Designing a minibinder against Clostridia purine nucleoside phosphorylase

The target is purine nucleoside phosphorylase from Clostridia: MMIVSACLVGVNCKYNGGNNDNDKVKEFLKDKQYIIICPEQLGGLTTPRKPSEINQAGGKEVLIGNSKVISCENKDVTENFVKGAKESLNIAKIFNCKQALLKEGSPSCGCNLIYDGTFTGKKISGMGVTAALFNENNIEVFSEKEL

The starting minibinder is: QSEEIKEALRIAEKLEKKDPEFKELAEAIREKSAYLNYAIDDGDDEEIEEAYKAFREVYEVVLEKENQ

Computed backbone of the complex, before any changes:
């Protein structure tokens, strides 16, 4: 059983109310059993919502309290991201998921790259909050960019 | 476009620091800059064009306020 970022399969849960529908993802999943999540919605954030970035380092640092997730309005939304990560992990455990296919670049789901918190488009090596929590719990994470 | 985003963010930050009435303008620039950056990375040409137009609209307001 795989757990998948819902926006990659056409769910309108992206921050702007759209999706990240991806034909390569759908082709990859056609013969697999999977469930879908949006950690930001599970964390209580609306759709649409203002964009957010991790303000320094990555999702690991957010989980231990050494970094924050900040919206473009300078609102601290860290608790929403951490809650969404924990609920996503609960769902993954209920369905015994061993692999996660997550949206690259997302402050929740980024597997290898995240934005650096400046809203300038600069990306750094790091994981989103949910991706980091999955990685620490023996769930293999990879992104749509790796297919 | 990267240069325009960096300049817009820099000016908006300076305006907000001098006068809190520019808080909403600075927030709008950060939002439209983020949308444009994300469209460049993940969007198609139509998404990029729409995001750029929205960014330019706010950036022109930033430039006008800088000159007052």
């Amino acid at each position: 059983m795989m757990i998948v970022s819902a926006c990659l399969v056409g769910v309108n849960c992206k921050y702007n109310g759209g999706n990240n529908d991806n034909d390569k993802v759908k082709e990859f999943l056609k013969d697999k059993q999977y469930i879908i999540i949006c950690p930001e919605q599970l964390g209580g954030l609306t759709t649409p919502r203002k964009p957010s970035e991790i303000n320094q380092a990555g999702g690991k640092e957010v989980l231990i309290g050494n970094s924050k997730v900040i919206s473009c309005e300078n609102k601290d939304v860290t608790e929403n991201f951490v809650k969404g990560a924990k609920e996503s992990l609960n769902i993954a455990k209920i369905f015994n998921c061993k692999q996660a296919l997550l949206k690259e670049g997302s402050p929740s789901c980024g597997c290898n790259l995240i934005y650096d918190g400046t809203f300038t488009g600069k990306k750094i090596s790091g994981m989103g909050v949910t991706a980091a929590l999955f990685n620490e719990n023996n769930i293999e994470v990879f992104s749509e960019k790796e297919l | 476009q990267s240069e325009e985003i960096k300049e817009a963010l820099r000016i908006a930050e300076k305006l907000e620091k001098k006068d809190p009435e520019f808080k909403e303008l600075a927030e709008a620039i950060r939002e439209k800059s983020a949308y444009l950056n994300y469209a460049i990375d993940d969007g198609d040409d139509e998404e990029i064009e729409e995001a750029y137009k929205a960014f330019r609209e706010v950036y022109e307001v930033v430039l006008e306020k800088e000159n007052q």

All structures and binding outcomes here are computed predictions, not measurements.

The first trial is E31S/D42V, made in the starting design, which serves as the reference until something outperforms it. On the binder's second helix, E31 lies against target K50, P51 and C72 and forms a salt bridge with K50, while D42 pairs with target K103 and K145 near the like-charged E144. If you make these changes, predicted binding drops sharply. The variant cannot be placed reliably on the target. Removing acids that face lysines is a plausible cause, but their effects cannot be separated.

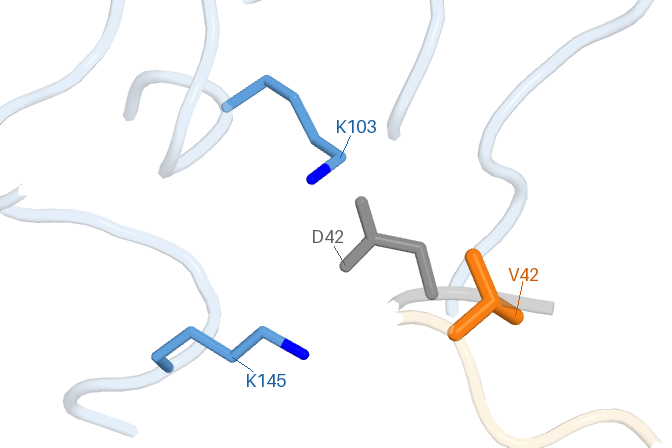
D42V is overlaid on the earlier pose beside target K103 and K145, with the old side chain gray, the new one orange and target residues blue. Only one of the repeated predictions is pictured each time, with dashes for its possible hydrogen bonds; only those that persist from model to model count as bonds in the text.

Trial 2 is E27H/E31M. Binder E27, one turn before E31, rests against another acid, target E73, while E31 pairs with target K50. The prediction is a much worse binder. H27 still touches E73, and M31 touches target K50 and C72, but the salt bridge is gone and binder R30 lets go of C72. Losing the charge pair probably outweighs any relief from repulsion.

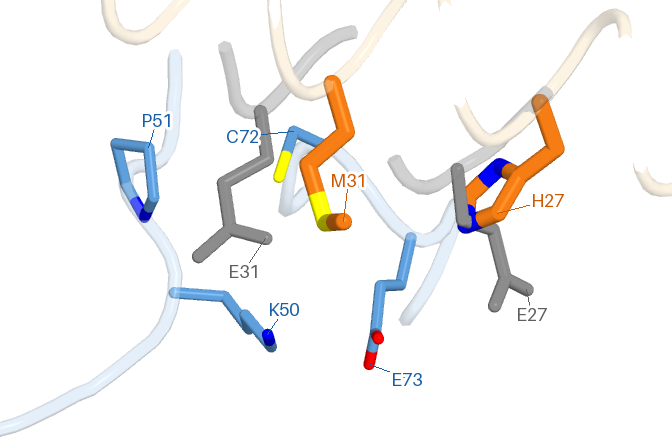
E27H/E31M is shown with target K50, P51, C72 and E73.

Trial 3, E31Y/S33Y, replaces the same partner of target K50 along with a serine that only grazes target F119. Swapped into the reference, the pair severely impairs modelled binding. Y31 keeps only target C72, and Y33 settles against target T120, which binder L9 no longer reaches. The missing salt bridge and the added bulk may both contribute.

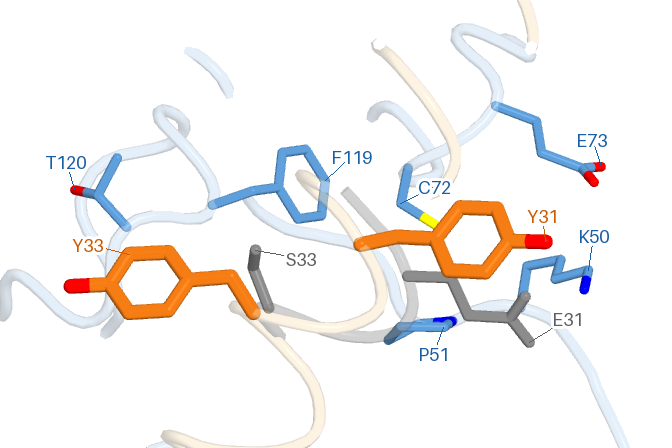
E31Y/S33Y is shown with target K50, P51, C72, E73, F119 and T120.

Trial 4 is A26H, at a second-helix position with no lasting target contact. Under this change, the interface is expected to be about as strong as before. The histidine finds no steady partner either, which probably explains why it matters so little.

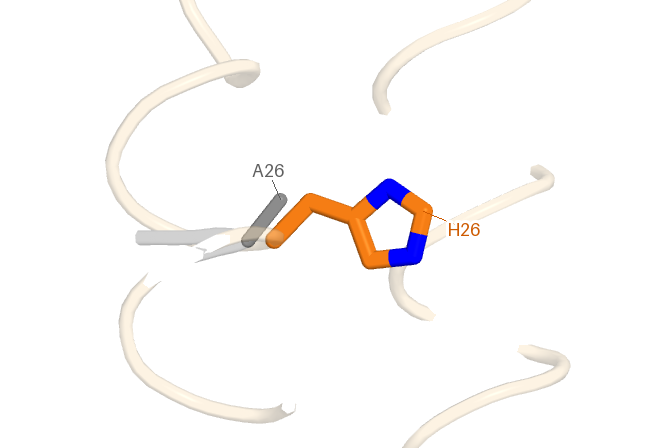
A26H is shown with no target residue near enough to draw.

Trial 5, E27I/E31R, removes the acid beside target E73 and reverses the charge facing target K50. Compared with the reference, the variant is predicted to bind more weakly. I27 stays against E73, and R31 touches target K50 and C72, but likely repels the lysine that glutamate attracted.

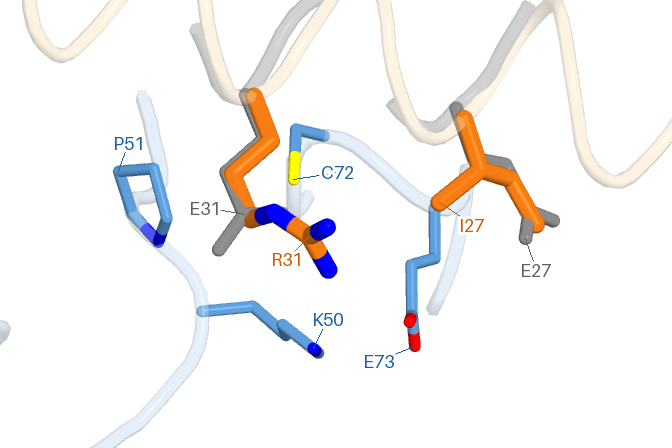
E27I/E31R is shown with target K50, P51, C72 and E73.

Trial 6 is Y35E, replacing a second-helix tyrosine that leans on target Y15 and N16. If you make this change, predicted binding goes up. E35 keeps the Y15 contact and binder A34 gains one with target F119, although binder N37 loses its hydrogen bond to the F119 backbone. The helix may sit better without the ring, but the contacts give no clear explanation. Y35E is carried into the new reference.

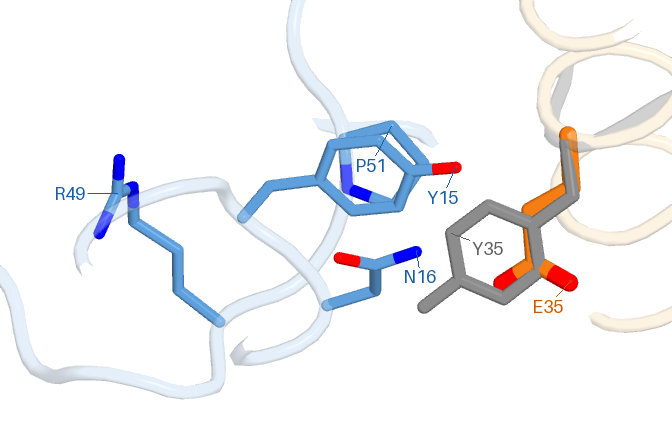
Y35E is shown with target Y15, N16, R49 and P51.

Trial 7, D42E, lengthens the acid that pairs with target K103 and K145. This one is computed to be a worse binder. The salt bridges survive, and at target F119, binder N37 regains its hydrogen bond while A34 loses contact. Since the charge is unchanged, the extra methylene probably fits the spacing less well.

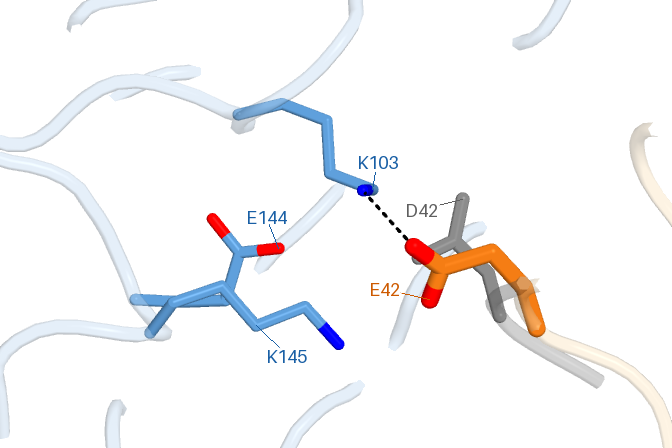
D42E is shown with target K103, E144 and K145.

Trial 8 is D41N/D42P. Binder D41 hydrogen-bonds to target Y115 and pairs with K123, next to where D42 meets target K103 and K145. Put into the reference, these changes greatly reduce predicted binding. N41 hydrogen-bonds to Y115 and K123, but P42 has no stable partner. A new salt bridge from binder E47 to target K14 apparently cannot make up for those lost, and proline may also disturb the helix.

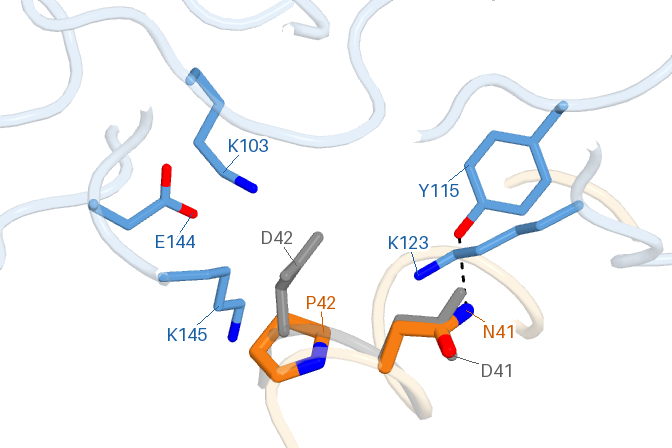
D41N/D42P is shown with target K103, Y115, K123, E144 and K145.

Trial 9, E31D/D41A, shortens the acid facing target K50 and removes the one that holds target Y115 and K123. The modelled interface becomes far weaker. The binder shifts, with D31 still paired to K50 but now near the negative target E73, and A41 touching only target G121. Shorter reach and lost polar contacts could each be responsible.

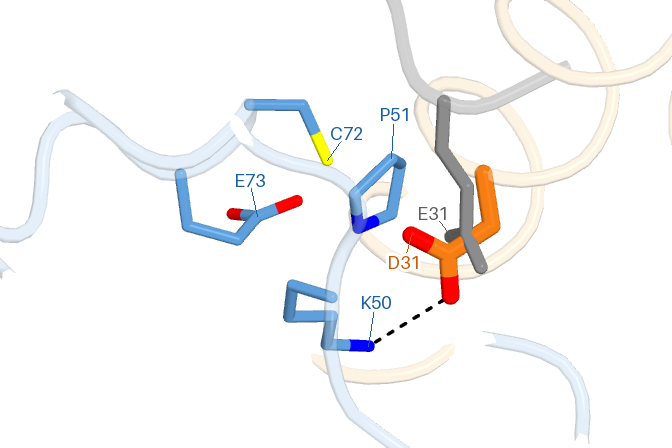
E31D is shown with target K50, P51, C72 and E73.

Trial 10 is E35V/D42E, changing the residue on target Y15 and the partner of target K103 and K145. Against the reference, the variant is expected to bind less tightly. V35 still touches Y15, while E42 pairs only with K103. D42E alone is already unfavorable, so this says little about valine.

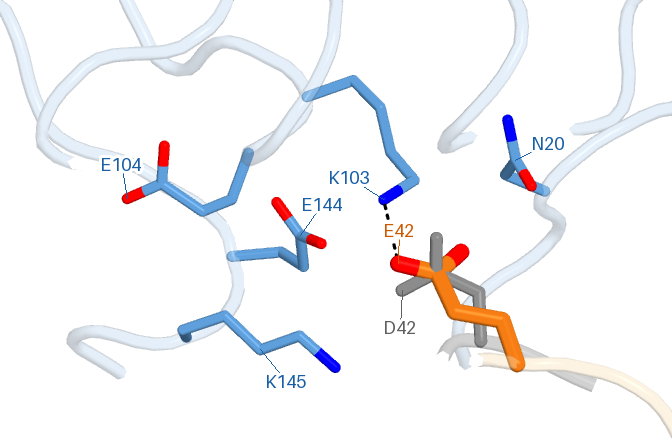
D42E is shown with target N20, K103, E104, E144 and K145.

Trial 11, A34V, enlarges a second-helix alanine that sits against target P51 and F119. If you make this change, computed binding goes down. Valine touches the same residues, but its neighbors rearrange: among other shifts, binder R30 loses its hydrogen bond to target C72, and L9 leaves target T120. The branched side chain probably needs more room than this spot offers.

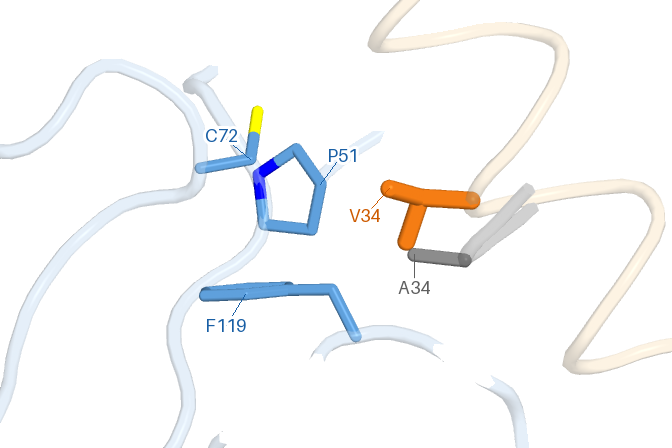
A34V is shown with target P51, C72 and F119.

Trial 12 is Y38F/D42Y. Binder Y38, on the second helix, contacts target Y15, P51 and Y115 and hydrogen-bonds to E53, while D42 holds target K103 and K145. The result is predicted to be a far poorer binder. F38 touches only target K14 and Y15. Y42 lies against its lysine neighbors and bonds to the target E104 backbone, but forms no salt bridge. Either the lost hydroxyl or the lost charge could be costly.

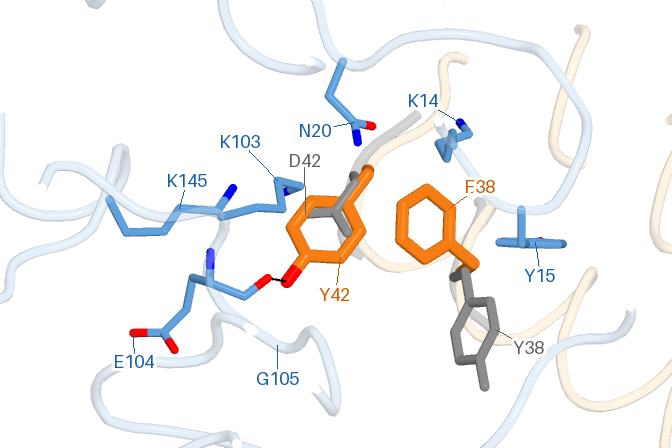
Y38F/D42Y is shown with target K14, Y15, K103, E104 and K145.

Trial 13, E27S/Y38H, changes the acid beside target E73 and the tyrosine among target Y15, P51, E53 and Y115. Swapped into the reference, the pair boosts predicted binding. S27 touches E73 without a charge clash. H38 gives up P51 and E53 but stays against Y15 and Y115 and hydrogen-bonds to Y15. On the first helix, binder I5 and K6 now reach target T120. Reduced repulsion and the new hydrogen bond are both plausible reasons, and neither is tested alone. Both changes join Y35E in the reference.

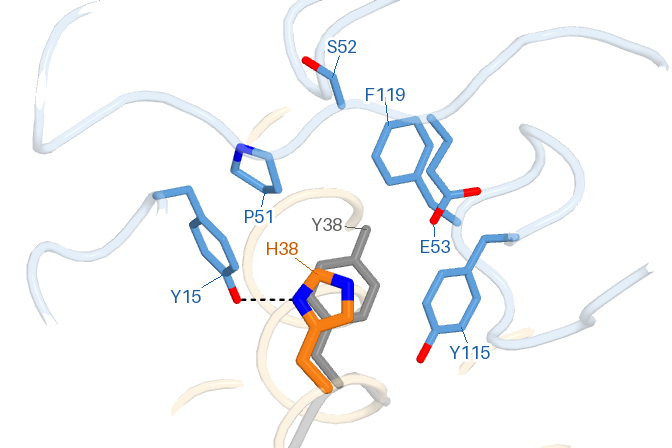
Y38H is shown with target Y15, P51, S52, E53, Y115 and F119.

Trial 14 is L9N/R30W. L9, on the first helix, touches target T120. R30, on the second, lies along target C72 and F119 and hydrogen-bonds to the C72 backbone. Under these changes, the interface is predicted to weaken greatly. The new residues keep those neighbors, but W30 lacks the hydrogen bond and binder K6 leaves T120. A new bond from binder S27 to the C72 backbone seems insufficient compensation.

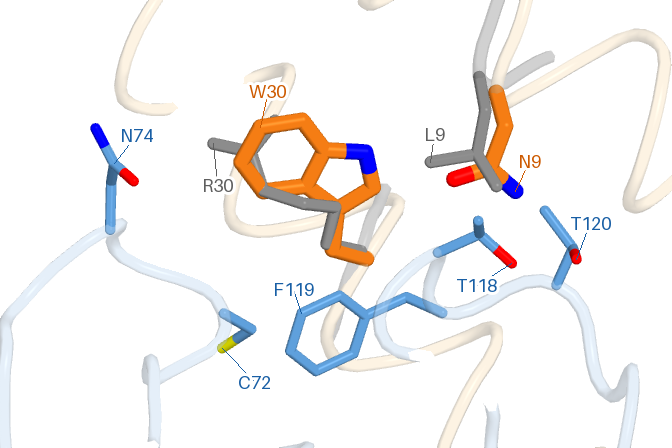
L9N/R30W is shown with target C72, N74, T118, F119 and T120.

Trial 15 is R30W alone, again replacing the arginine on target C72 and F119. Relative to the reference, its modelled binding is far weaker. Tryptophan touches both residues without bonding to the backbone, and binder E31 loses contact with target P51. This change is thus enough for a large loss without L9N, suggesting that a rigid ring cannot replace arginine's flexible hydrogen-bond donor.

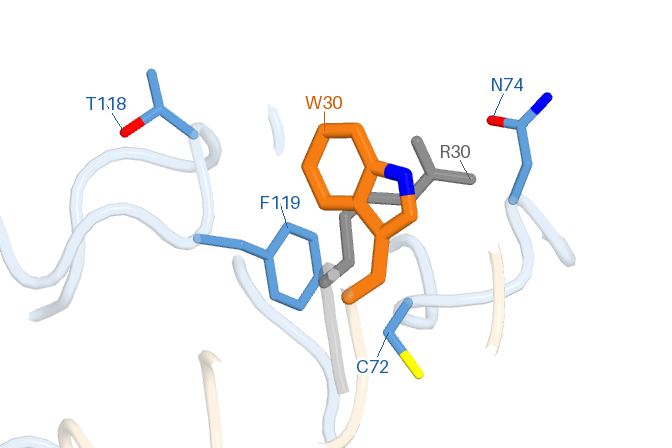
R30W is shown with target C72, N74, T118 and F119.

Trial 16, I5L/D42Y, alters a first-helix contact with target T120 and the acid at target K103 and K145. If you make both changes, expected binding falls steeply. Neither L5 nor binder K6 holds on to T120, and Y42 spreads over target E104, G105, Y115 and K145 without salt bridges. As in trial 12, surface contact looks like a poor substitute for charge, although I5L may share the blame.

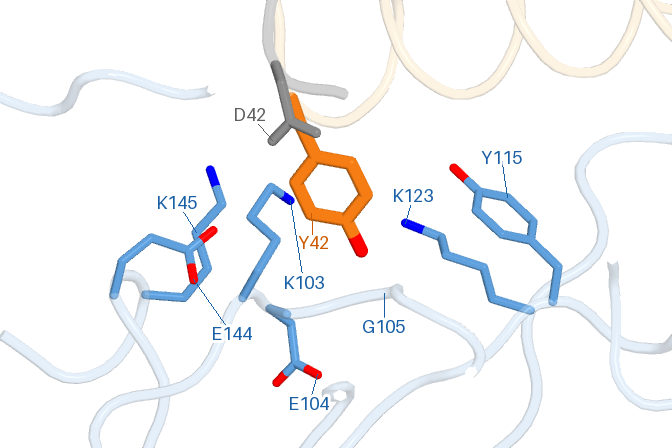
D42Y is shown with target K103, E104, G105, Y115 and K145.

Trial 17 is S27V/R30Y, replacing the serine on target E73 and the arginine bonded to target C72. The prediction is a worse binder. V27 retains E73, and Y30 rests on target C72 and F119. The backbone hydrogen bond is again missing, making it the likelier cause.

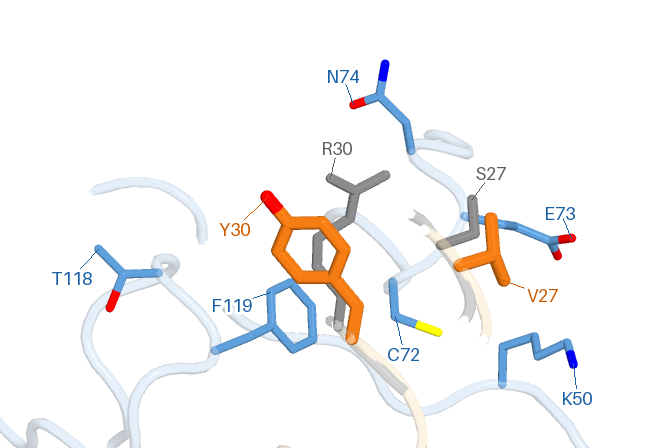
S27V/R30Y is shown with target K50, C72, E73, N74, T118 and F119.

Trial 18, L9Q/E31D, changes the leucine on target T120 and the glutamate across target K50, P51 and C72. Introduced into the reference, the pair impairs computed binding. Q9 moves to target F119 and bonds to its backbone. D31 keeps the salt bridge but fits closely only against C72, and target Y15 loses its contact with binder E35 and its hydrogen bond with H38. Length may matter at position 31, though L9Q could also contribute.

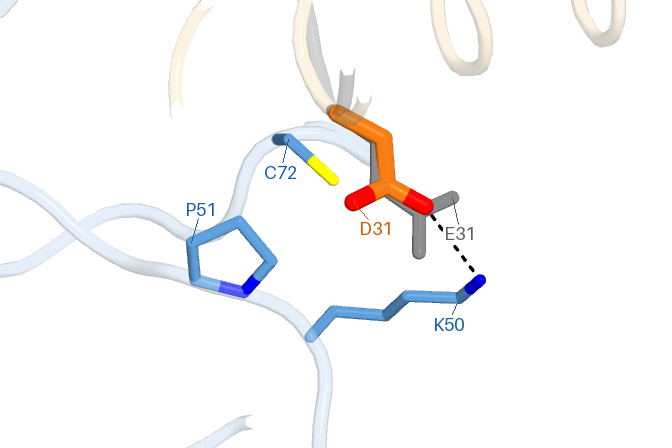
E31D is shown with target K50, P51 and C72.

The best design is the one from trial 13, carrying E27S/Y35E/Y38H. It has a confidently modelled interface and is predicted to bind far better than the start.

Its sequence is: QSEEIKEALRIAEKLEKKDPEFKELASAIREKSAELNHAIDDGDDEEIEEAYKAFREVYEVVLEKENQ

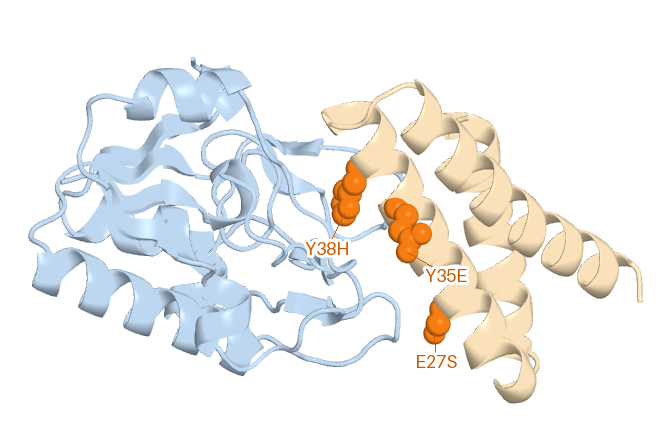
The final complex shows the target in pale blue and the binder in pale orange, with side chains that differ from the start as orange spheres.

For this target, the predictions favor a binder whose second helix presents acids to the target's lysines: E31 to K50, D41 to K123 (and Y115), and D42 to K103 and K145. Length counts as well as charge, with aspartate preferred at 42 and, less certainly, glutamate at 31. They also favor arginine at 30, bonding to the target C72 backbone, and a small alanine at 34 against target P51 and F119. Binder N37 rests on target Y115 and G121, and I5, K6 and L9 of the first helix gather at target T120.

The predicted gains come with glutamate in place of tyrosine at 35, and with the combination of a neutral serine at 27 beside target E73 and a hydrogen-bonding histidine at 38 beside target Y15. The predictions argue against aromatic rings at 30, extra bulk at 34, and giving up the negative charge at 31, 41 or 42, though that last lesson rests on paired changes.